User: How can a small helical binder grip a site where greasy side chains lie among charged groups and exposed loops? The target is a START domain-containing protein from Winogradskyella.

Target: MREIKIIFFAIGTFFGIENSSIFSVTTTVNIDTKQRIISITQENLFALSRSAEDSINIYNQLLKIGRPKDEVPSWRDEFKDYEFKTIELISDKNNNQLNAKIQLKYNHQKQLEDYAIDYVSDSNEYALINIDSWNISTEKGSLKENFWYFDSDISFTLSPTKTMPEAYKIHKTSLYNYWEKIKQ

Starting minibinder: NETDELFEKYLEKFEEMKKAGASREELIELSKDFKERLKEIVEKSFDPKDFGKLLQFLSIAEVNLYKAQ

The two are predicted to dock like this:
Amino acid sequence: MREIKIIFFAIGTFFGIENSSIFSVTTTVNIDTKQRIISITQENLFALSRSAEDSINIYNQLLKIGRPKDEVPSWRDEFKDYEFKTIELISDKNNNQLNAKIQLKYNHQKQLEDYAIDYVSDSNEYALINIDSWNISTEKGSLKENFWYFDSDISFTLSPTKTMPEAYKIHKTSLYNYWEKIKQ
Amino acid sequence: NETDELFEKYLEKFEEMKKAGASREELIELSKDFKERLKEIVEKSFDPKDFGKLLQFLSIAEVNLYKAQ
């Protein structure tokens, strides 16, 4: 298995941002392994901010992620040979939330190892490592020992904020207002 | 940074124990100890940067344990 460098709920990891500090409260991942399409919905993007310096850092990271008009999104090099890769930031004014949708079309099933997913040829299944801190939930997967097993239709939800210490929760800041300012 | 230092020491020890032929149970115990100490440090620091490190380092530690199978 390969070192994990891309974390589904940490949007900056898709763009090689050092010390990525933007996370989603809820992340839904769907992988159609027949079409080789990964669809990621990140709900309620947030960061932790205790100072003006934190806020500036958050703003700069978000600017790098959501400024596709700056010609080429700086996707991490691991994606260079993907057939396509797209990102959309979506404001939800009613809930004061910023959401994201990411779509990736990979070329080789071995590339799923970058996401902690292995193909098990003996049973023709896909095995996702049950990383405890991700708080994985799925209706389609079957948990056996330390792996979630799927057929060709992989679907799960991640809730990493359940790992957040309670004292940190008061510093949680929605990125809705940050993105609204950047769009102006 | 205390979380970075702890993680570096964990990585060194994990690789040393792997090369020395440590049992899976020994590697599980090392990983458990690392995770417990990491969570304790992060809870005490209240540093926003440490939450991101918590998630990143926990993820790496869990994957390392499976790679050693």

Advisor: It has to cover nonpolar surface without stranding polar groups away from water or a partner. All structures and binding outcomes here are computed, with nothing measured.

User: How do F46W and L55M together affect recognition of the target?

Advisor: The binder's loop residue Phe46 rests on target Ala167 and Tyr168, with backbone hydrogen bonds to Arg50 and Tyr168. Its Leu55, in helix 3, meets target Phe9, Phe23, Pro160 and Thr163. Predicted recognition suffers. Tryptophan keeps only the Tyr168 bond, while methionine touches target Phe9 and Ser133. Either loss of packing could be responsible. The start remains the incumbent, the best design so far.

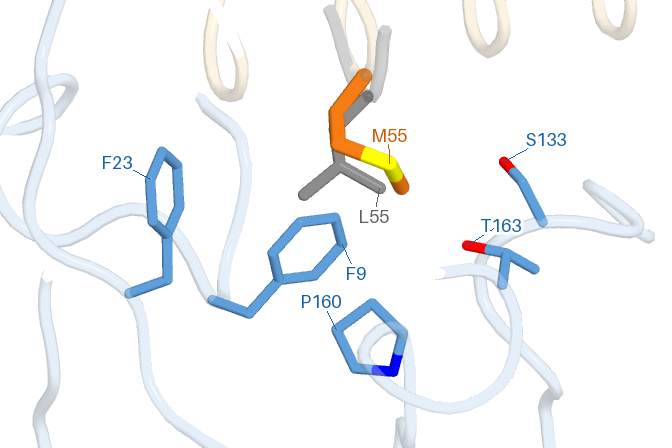
L55M near target Phe9, Phe23 and Ser133, with the old side chain gray, the new one orange and target residues blue. The close-ups each come from a single predicted structure, whose polar contacts are dashed; a bond that most other predictions lack is treated as absent in the text.

User: Tell me whether F51V gains or loses affinity.

Advisor: Binder Phe51, in helix 3, nestles among target Phe23, Phe46, Leu48, Met164 and Tyr168. The design loses a great deal of predicted affinity. Valine misses target Phe46 and Met164, and is probably too small for this hydrophobic pocket.

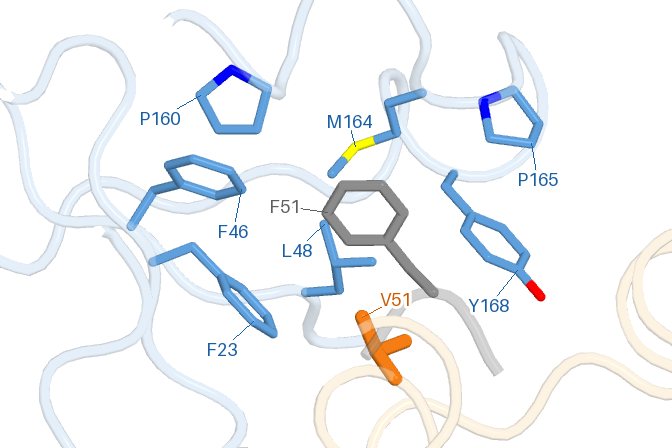
F51V among target Phe23, Phe46, Leu48, Met164 and Tyr168.

User: Binder Val63, in helix 3, touches target Ile4, Ile129 and Ile131. True or false: V63R would outperform the incumbent.

Advisor: False, it is predicted to underperform badly. Arginine bonds to the backbone of target Arg2 but loses Ile131. A long, charged side chain likely suits this isoleucine cluster poorly.

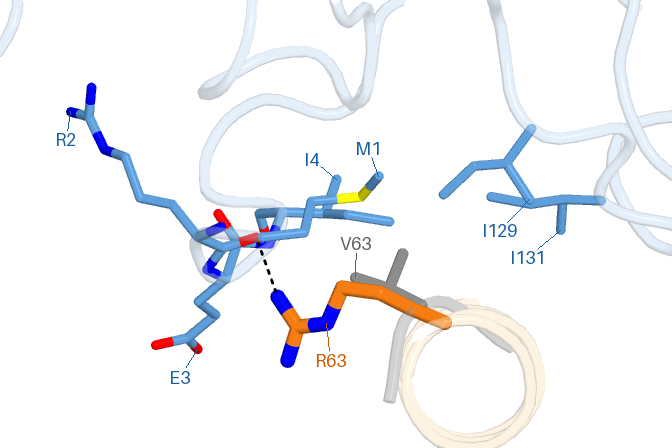
V63R with target Arg2, Ile4, Ile129 and Ile131.

User: Help me understand the effect of E43D with L54I on recognition.

Advisor: Binder Glu43, in helix 2, leans on target Pro165, while binder Leu54 grazes target Thr163 and Pro165. Modelled recognition suffers greatly. Neither replacement holds a steady contact, and binder Ser45 loses its hydrogen bond to target Tyr168. Shorter reach or altered branching may be responsible.

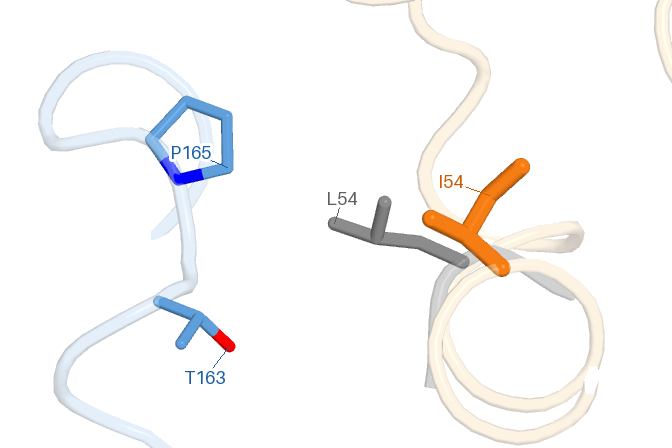
L54I beside target Thr163 and Pro165.

User: Does Y66L gain or lose affinity?

Advisor: Binder Tyr66, late in helix 3, lies against target Ile129, Asn146 and Phe147. Predicted affinity falls. Leucine retains the first two contacts, suggesting that reaching Phe147 matters.

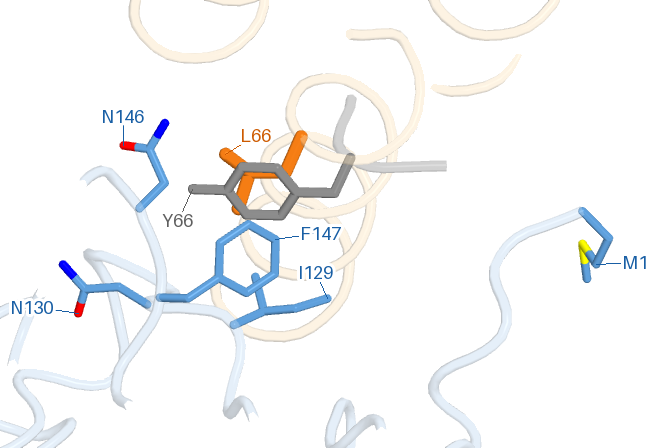
Y66L with target Ile129, Asn146 and Phe147.

User: Binder Pro48 starts helix 3 against target Leu48 and Arg50, and binder Lys67, at the far end, brushes target Arg2. True or false: P48M with K67Y would bind better.

Advisor: False, it is expected to underperform. Methionine adds target Ser49, Asp54, Tyr168 and His171, and tyrosine hydrogen-bonds to target Arg2 and Asp118. These gains don't explain the result, though losing proline's rigidity might.

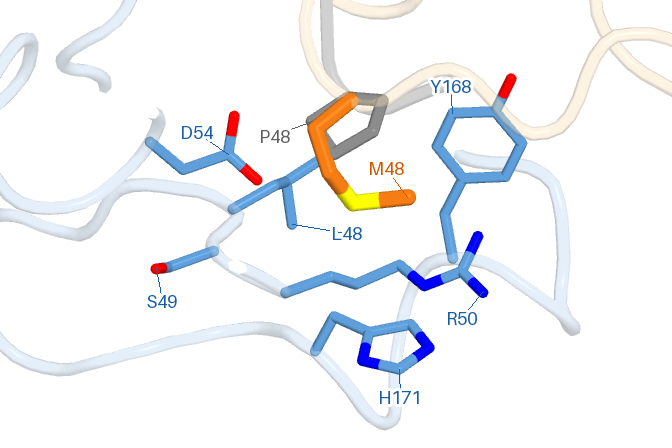
P48M with target Leu48, Arg50, Asp54, Tyr168 and His171.

User: What do V42F and K67F do to recognition?

Advisor: Binder Val42, in helix 2, holds target Tyr168 through packing and a backbone hydrogen bond, while binder Lys67 hardly engages. Predicted recognition suffers severely. The new Phe42 keeps those contacts and Phe67 meets target Arg2 and Ile129, but binder Ser45 and Phe46 lose their bonds to Tyr168. Added bulk may disturb that loop, though neither substitution is isolated.

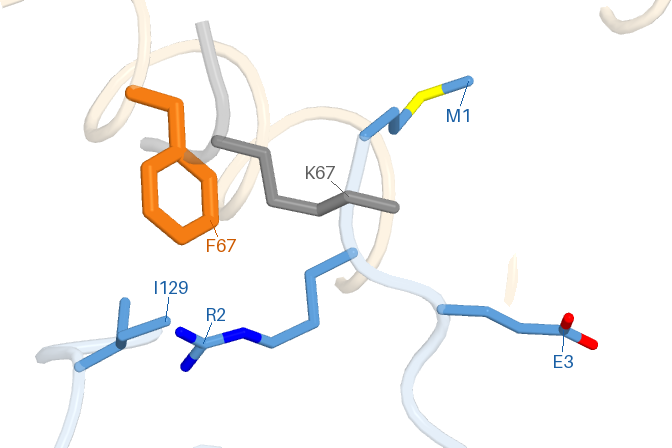
K67F near target Arg2 and Ile129.

User: Tell me whether D47E with F51E gains or loses affinity.

Advisor: The binder's loop residue Asp47 makes a backbone hydrogen bond to target Tyr168, and its Phe51 fills the hydrophobic pocket. Computed affinity drops sharply. The binder cannot be placed reliably, so new contacts are unknown. Putting a charge in that pocket is a plausible cause.

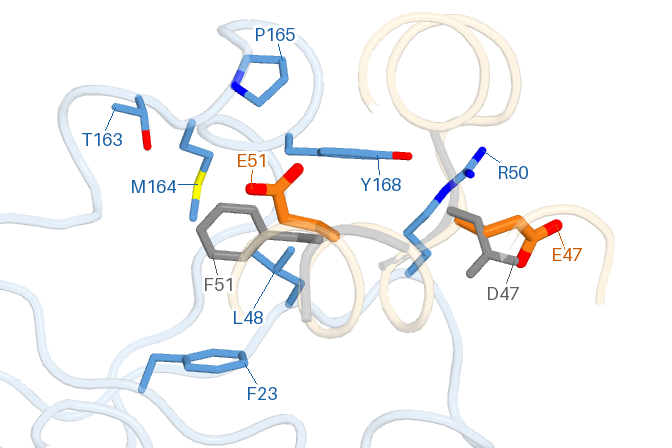
F51E and D47E with target Phe23, Leu48, Arg50 and Tyr168.

User: Binder Lys67 only skims target Arg2. True or false: K67R would outperform the incumbent.

Advisor: True, it is predicted to bind better. Arginine forms a salt bridge with target Asp118, bonds to the backbone of Glu113, and lies against Glu113 and Ile129. The charge is unchanged, so its broad guanidinium group probably makes the difference. K67R is carried forward in the new incumbent.

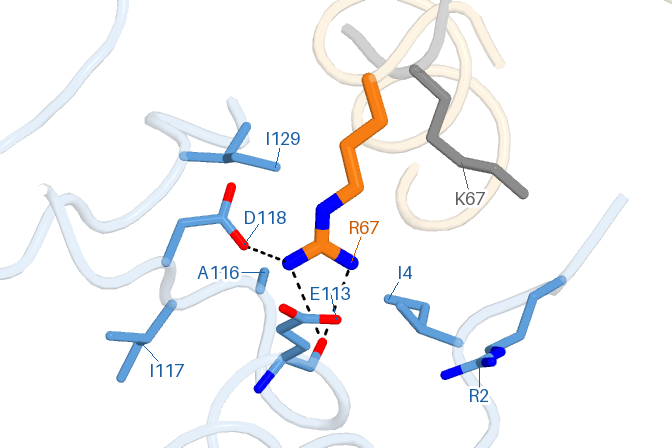
K67R with target Glu113, Asp118 and Ile129.

User: I wonder how L6F affects recognition.

Advisor: Binder Leu6, in helix 1, has no lasting contact with the target. Predicted recognition looks essentially the same. Phenylalanine makes none either, which likely explains the tie, although a salt bridge appears between binder Lys35 and target Asp132. The incumbent stays.

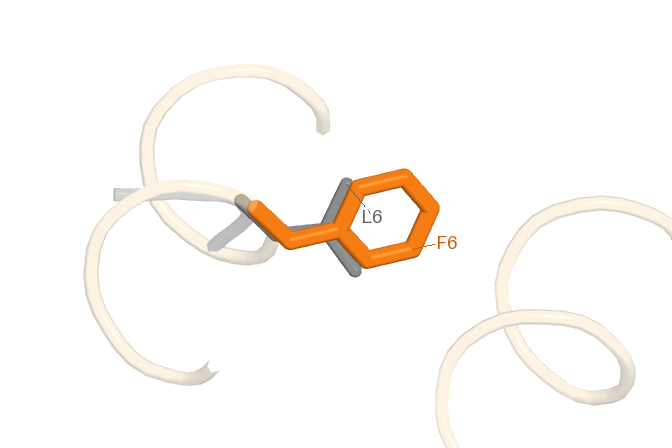
L6F, with no target residue close enough to draw.

User: Does L58Q with R67Q gain or lose affinity?

Advisor: Binder Leu58, midway along helix 3, rests on target Ser133, and binder Arg67 pairs with target Asp118. The design loses much of its modelled affinity. Both glutamines make only glancing contact, and binder Leu55 leaves target Pro160 and Thr163. Lost packing and the missing salt bridge may both contribute.

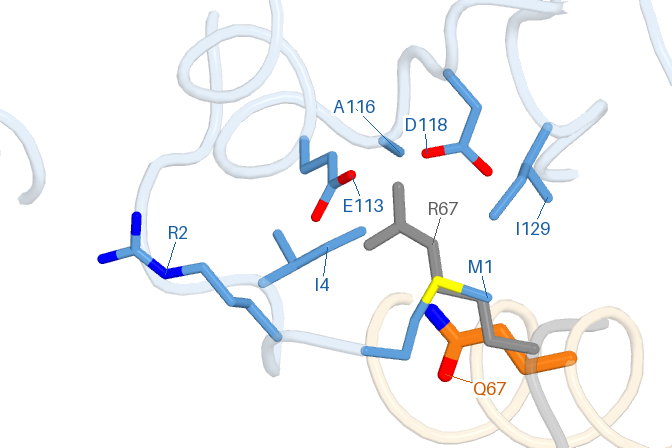
R67Q with target Met1, Arg2, Glu113 and Asp118.

User: Binder Phe51 occupies its pocket, and neighbouring Gly52 scarcely reaches target Ser20 and Phe23. True or false: F51M with G52V would beat the incumbent.

Advisor: False, it is predicted to fall far short. Valine settles against Ser20 and Phe23, but methionine loses target Phe23, Phe46 and Pro165. As with F51V, the pocket seems to prefer the ring, though valine may share the blame.

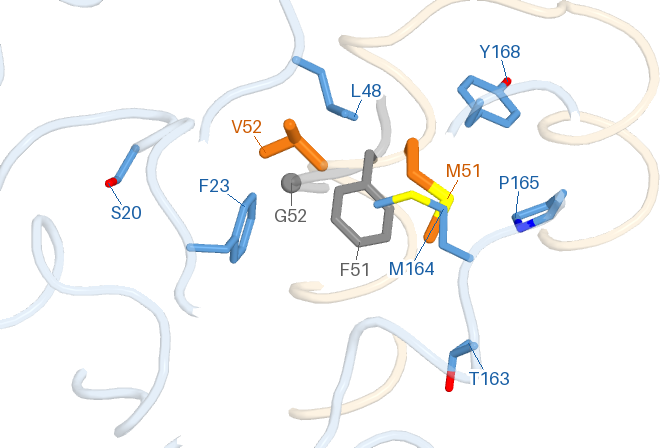
F51M and G52V with target Ser20, Phe23, Leu48 and Tyr168.

User: How does recognition respond to L54F?

Advisor: Binder Leu54 sits on helix 3 at the fringe of target Thr163 and Pro165. Recognition suffers in the prediction. Phenylalanine gains Thr163, but binder Leu55 loses target Pro160 and Thr163, and binder Phe51 loses target Phe46. The ring may crowd its neighbours.

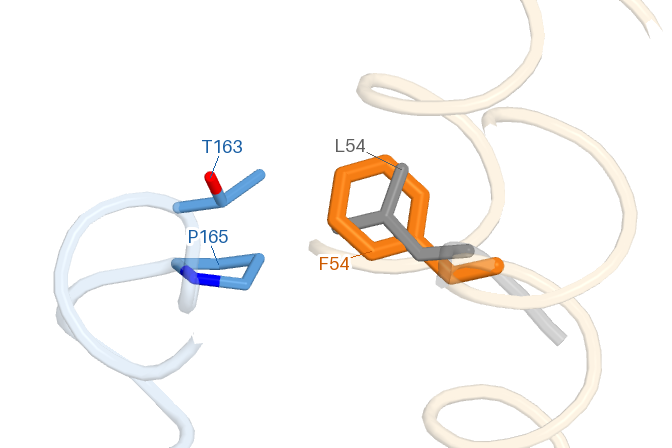
L54F beside target Thr163 and Pro165.

User: Tell me which way affinity moves with D47E and L58T.

Advisor: Binder Asp47 bonds to target Tyr168, and binder Leu58 covers target Ser133. Predicted affinity falls steeply. Both contacts become marginal, and binder Ser45 also loses its Tyr168 bond. Threonine's shorter reach and poorer fit to helices could matter, as could a shifted loop.

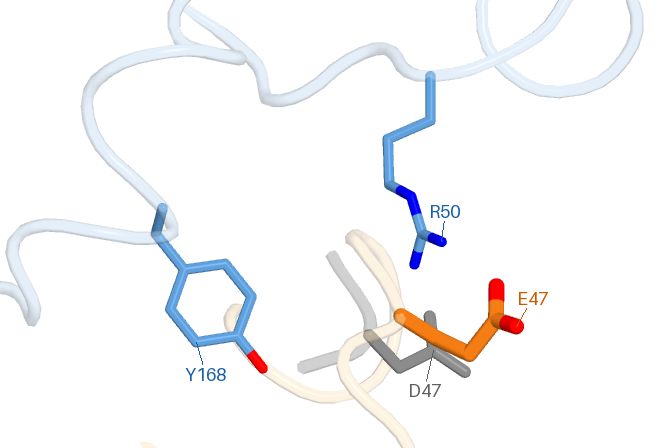
D47E near target Arg50 and Tyr168.

User: Binder Lys35, in helix 2, grazes target Asp132, and binder Asp47 has its backbone bond. True or false: K35R with D47E would outperform the incumbent.

Advisor: False, it is expected to bind less well. Arginine finds no stable partner, while glutamate keeps the bond to target Tyr168 and adds a salt bridge to Arg50. The contacts leave this decline unexplained.

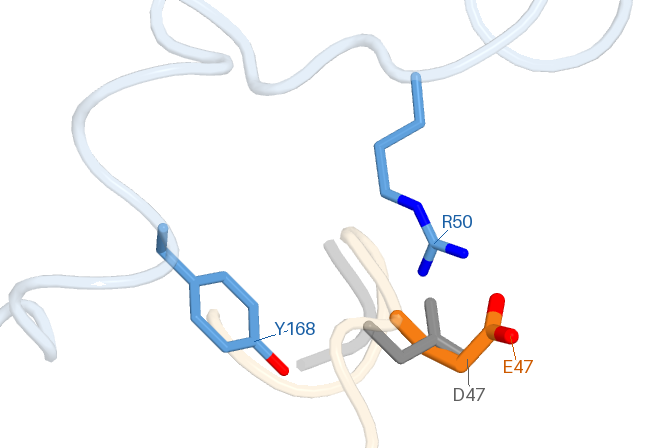
D47E alongside target Arg50 and Tyr168.

User: What is the effect of R67Q alone on recognition?

Advisor: Binder Arg67 engages target Glu113, Asp118 and Ile129. Computed recognition suffers. Neutral glutamine turns to target Met1 and Arg2, supporting a role for the arginine's network. The loss is milder than when L58Q accompanies it, suggesting that binder Leu58 also contributes.

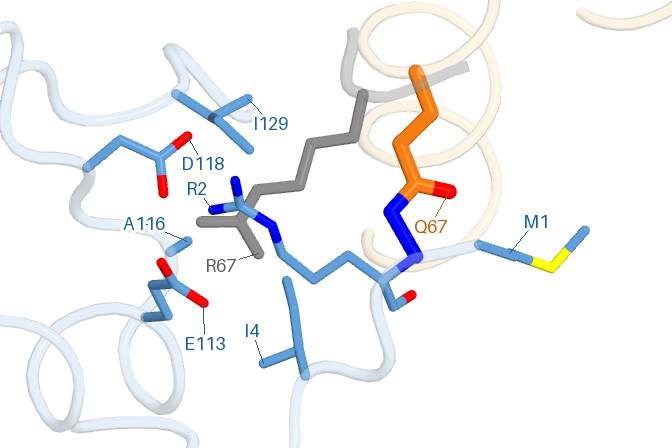
R67Q among target Met1, Arg2, Glu113, Asp118 and Ile129.

User: Does F46L with Y66E gain or lose affinity?

Advisor: In the incumbent, Phe46 touches target Arg50, Ala167, Tyr168 and His171, and binder Tyr66 meets target Ile129, Asn146 and Phe147, hydrogen-bonding to Asn146. The design gains predicted affinity. Leucine keeps both backbone bonds and the packing against Ala167 and Tyr168, while glutamate preserves tyrosine's contacts, including the one Y66L loses. Binder Ile60 also gains target Ile4, though Ser45 of the binder loses its bond. Neither ring seems essential, but the contacts don't clearly explain the gain or say which substitution earns it. Both are carried forward.

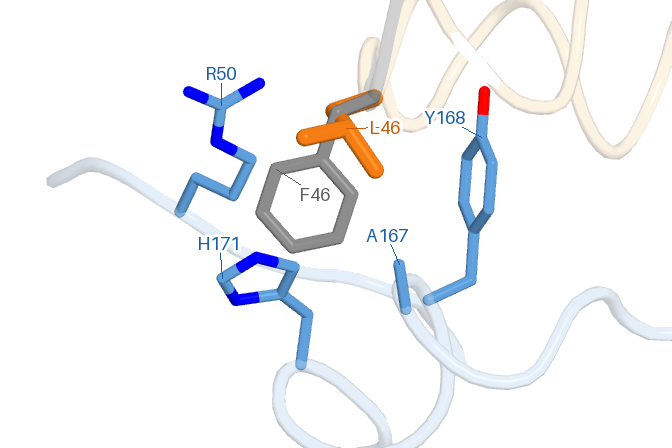
F46L with target Arg50, Ala167, Tyr168 and His171.

User: Help me understand what F7V does to recognition.

Advisor: Binder Phe7, in helix 1, just brushes target Glu3. Predicted recognition suffers. Valine has no steady contact, binder Phe51 loses target Phe46, and binder Leu55 loses target Phe9 and Pro160. The ring may support the interface indirectly through the binder's fold. The incumbent stays.

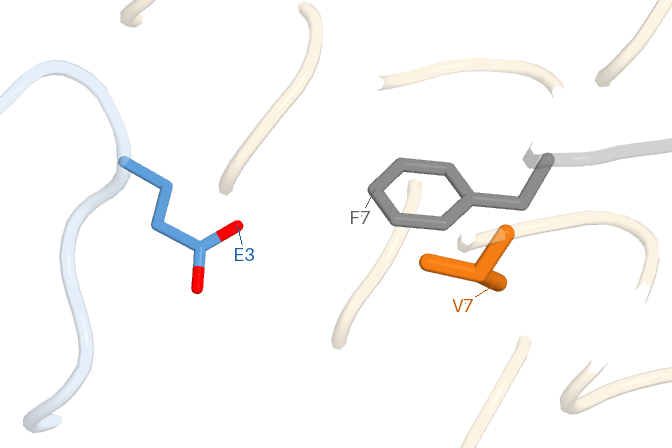
F7V near target Glu3.

User: Which design is best overall, and what does this target want?

Advisor: The design carrying F46L, Y66E and K67R is predicted to bind far better than the start, with a confidently modelled interface.

Final design: NETDELFEKYLEKFEEMKKAGASREELIELSKDFKERLKEIVEKSLDPKDFGKLLQFLSIAEVNLERAQ

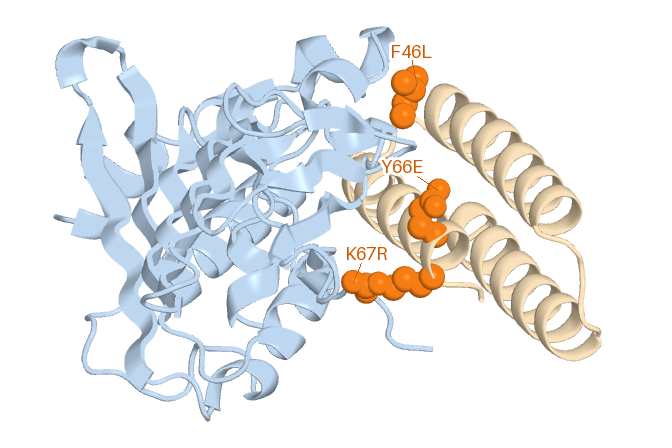
The whole final complex, with the target pale blue, the binder pale orange and side chains that differ from the start as orange spheres.

The predictions favor a hydrophobic face on binder helix 3: Phe51 in the pocket around target Phe23 and Tyr168, Leu55 beside it, Leu58 over target Ser133, and compact Val63 against the isoleucine cluster. At one end, they favor keeping binder Pro48 and the backbone bonds from positions 42, 46 and 47 to target Tyr168, with leucine sufficient at 46. At the other, they favor arginine at binder position 67, facing target Asp118, and a side chain at 66 that reaches target Phe147 and can hydrogen-bond to Asn146.

They disfavor shrinking binder Phe51 or Phe7, putting charge into the hydrophobic patches, and adding bulk at position 54. Extra contacts alone are a poor guide, since several designs gain them while losing predicted affinity.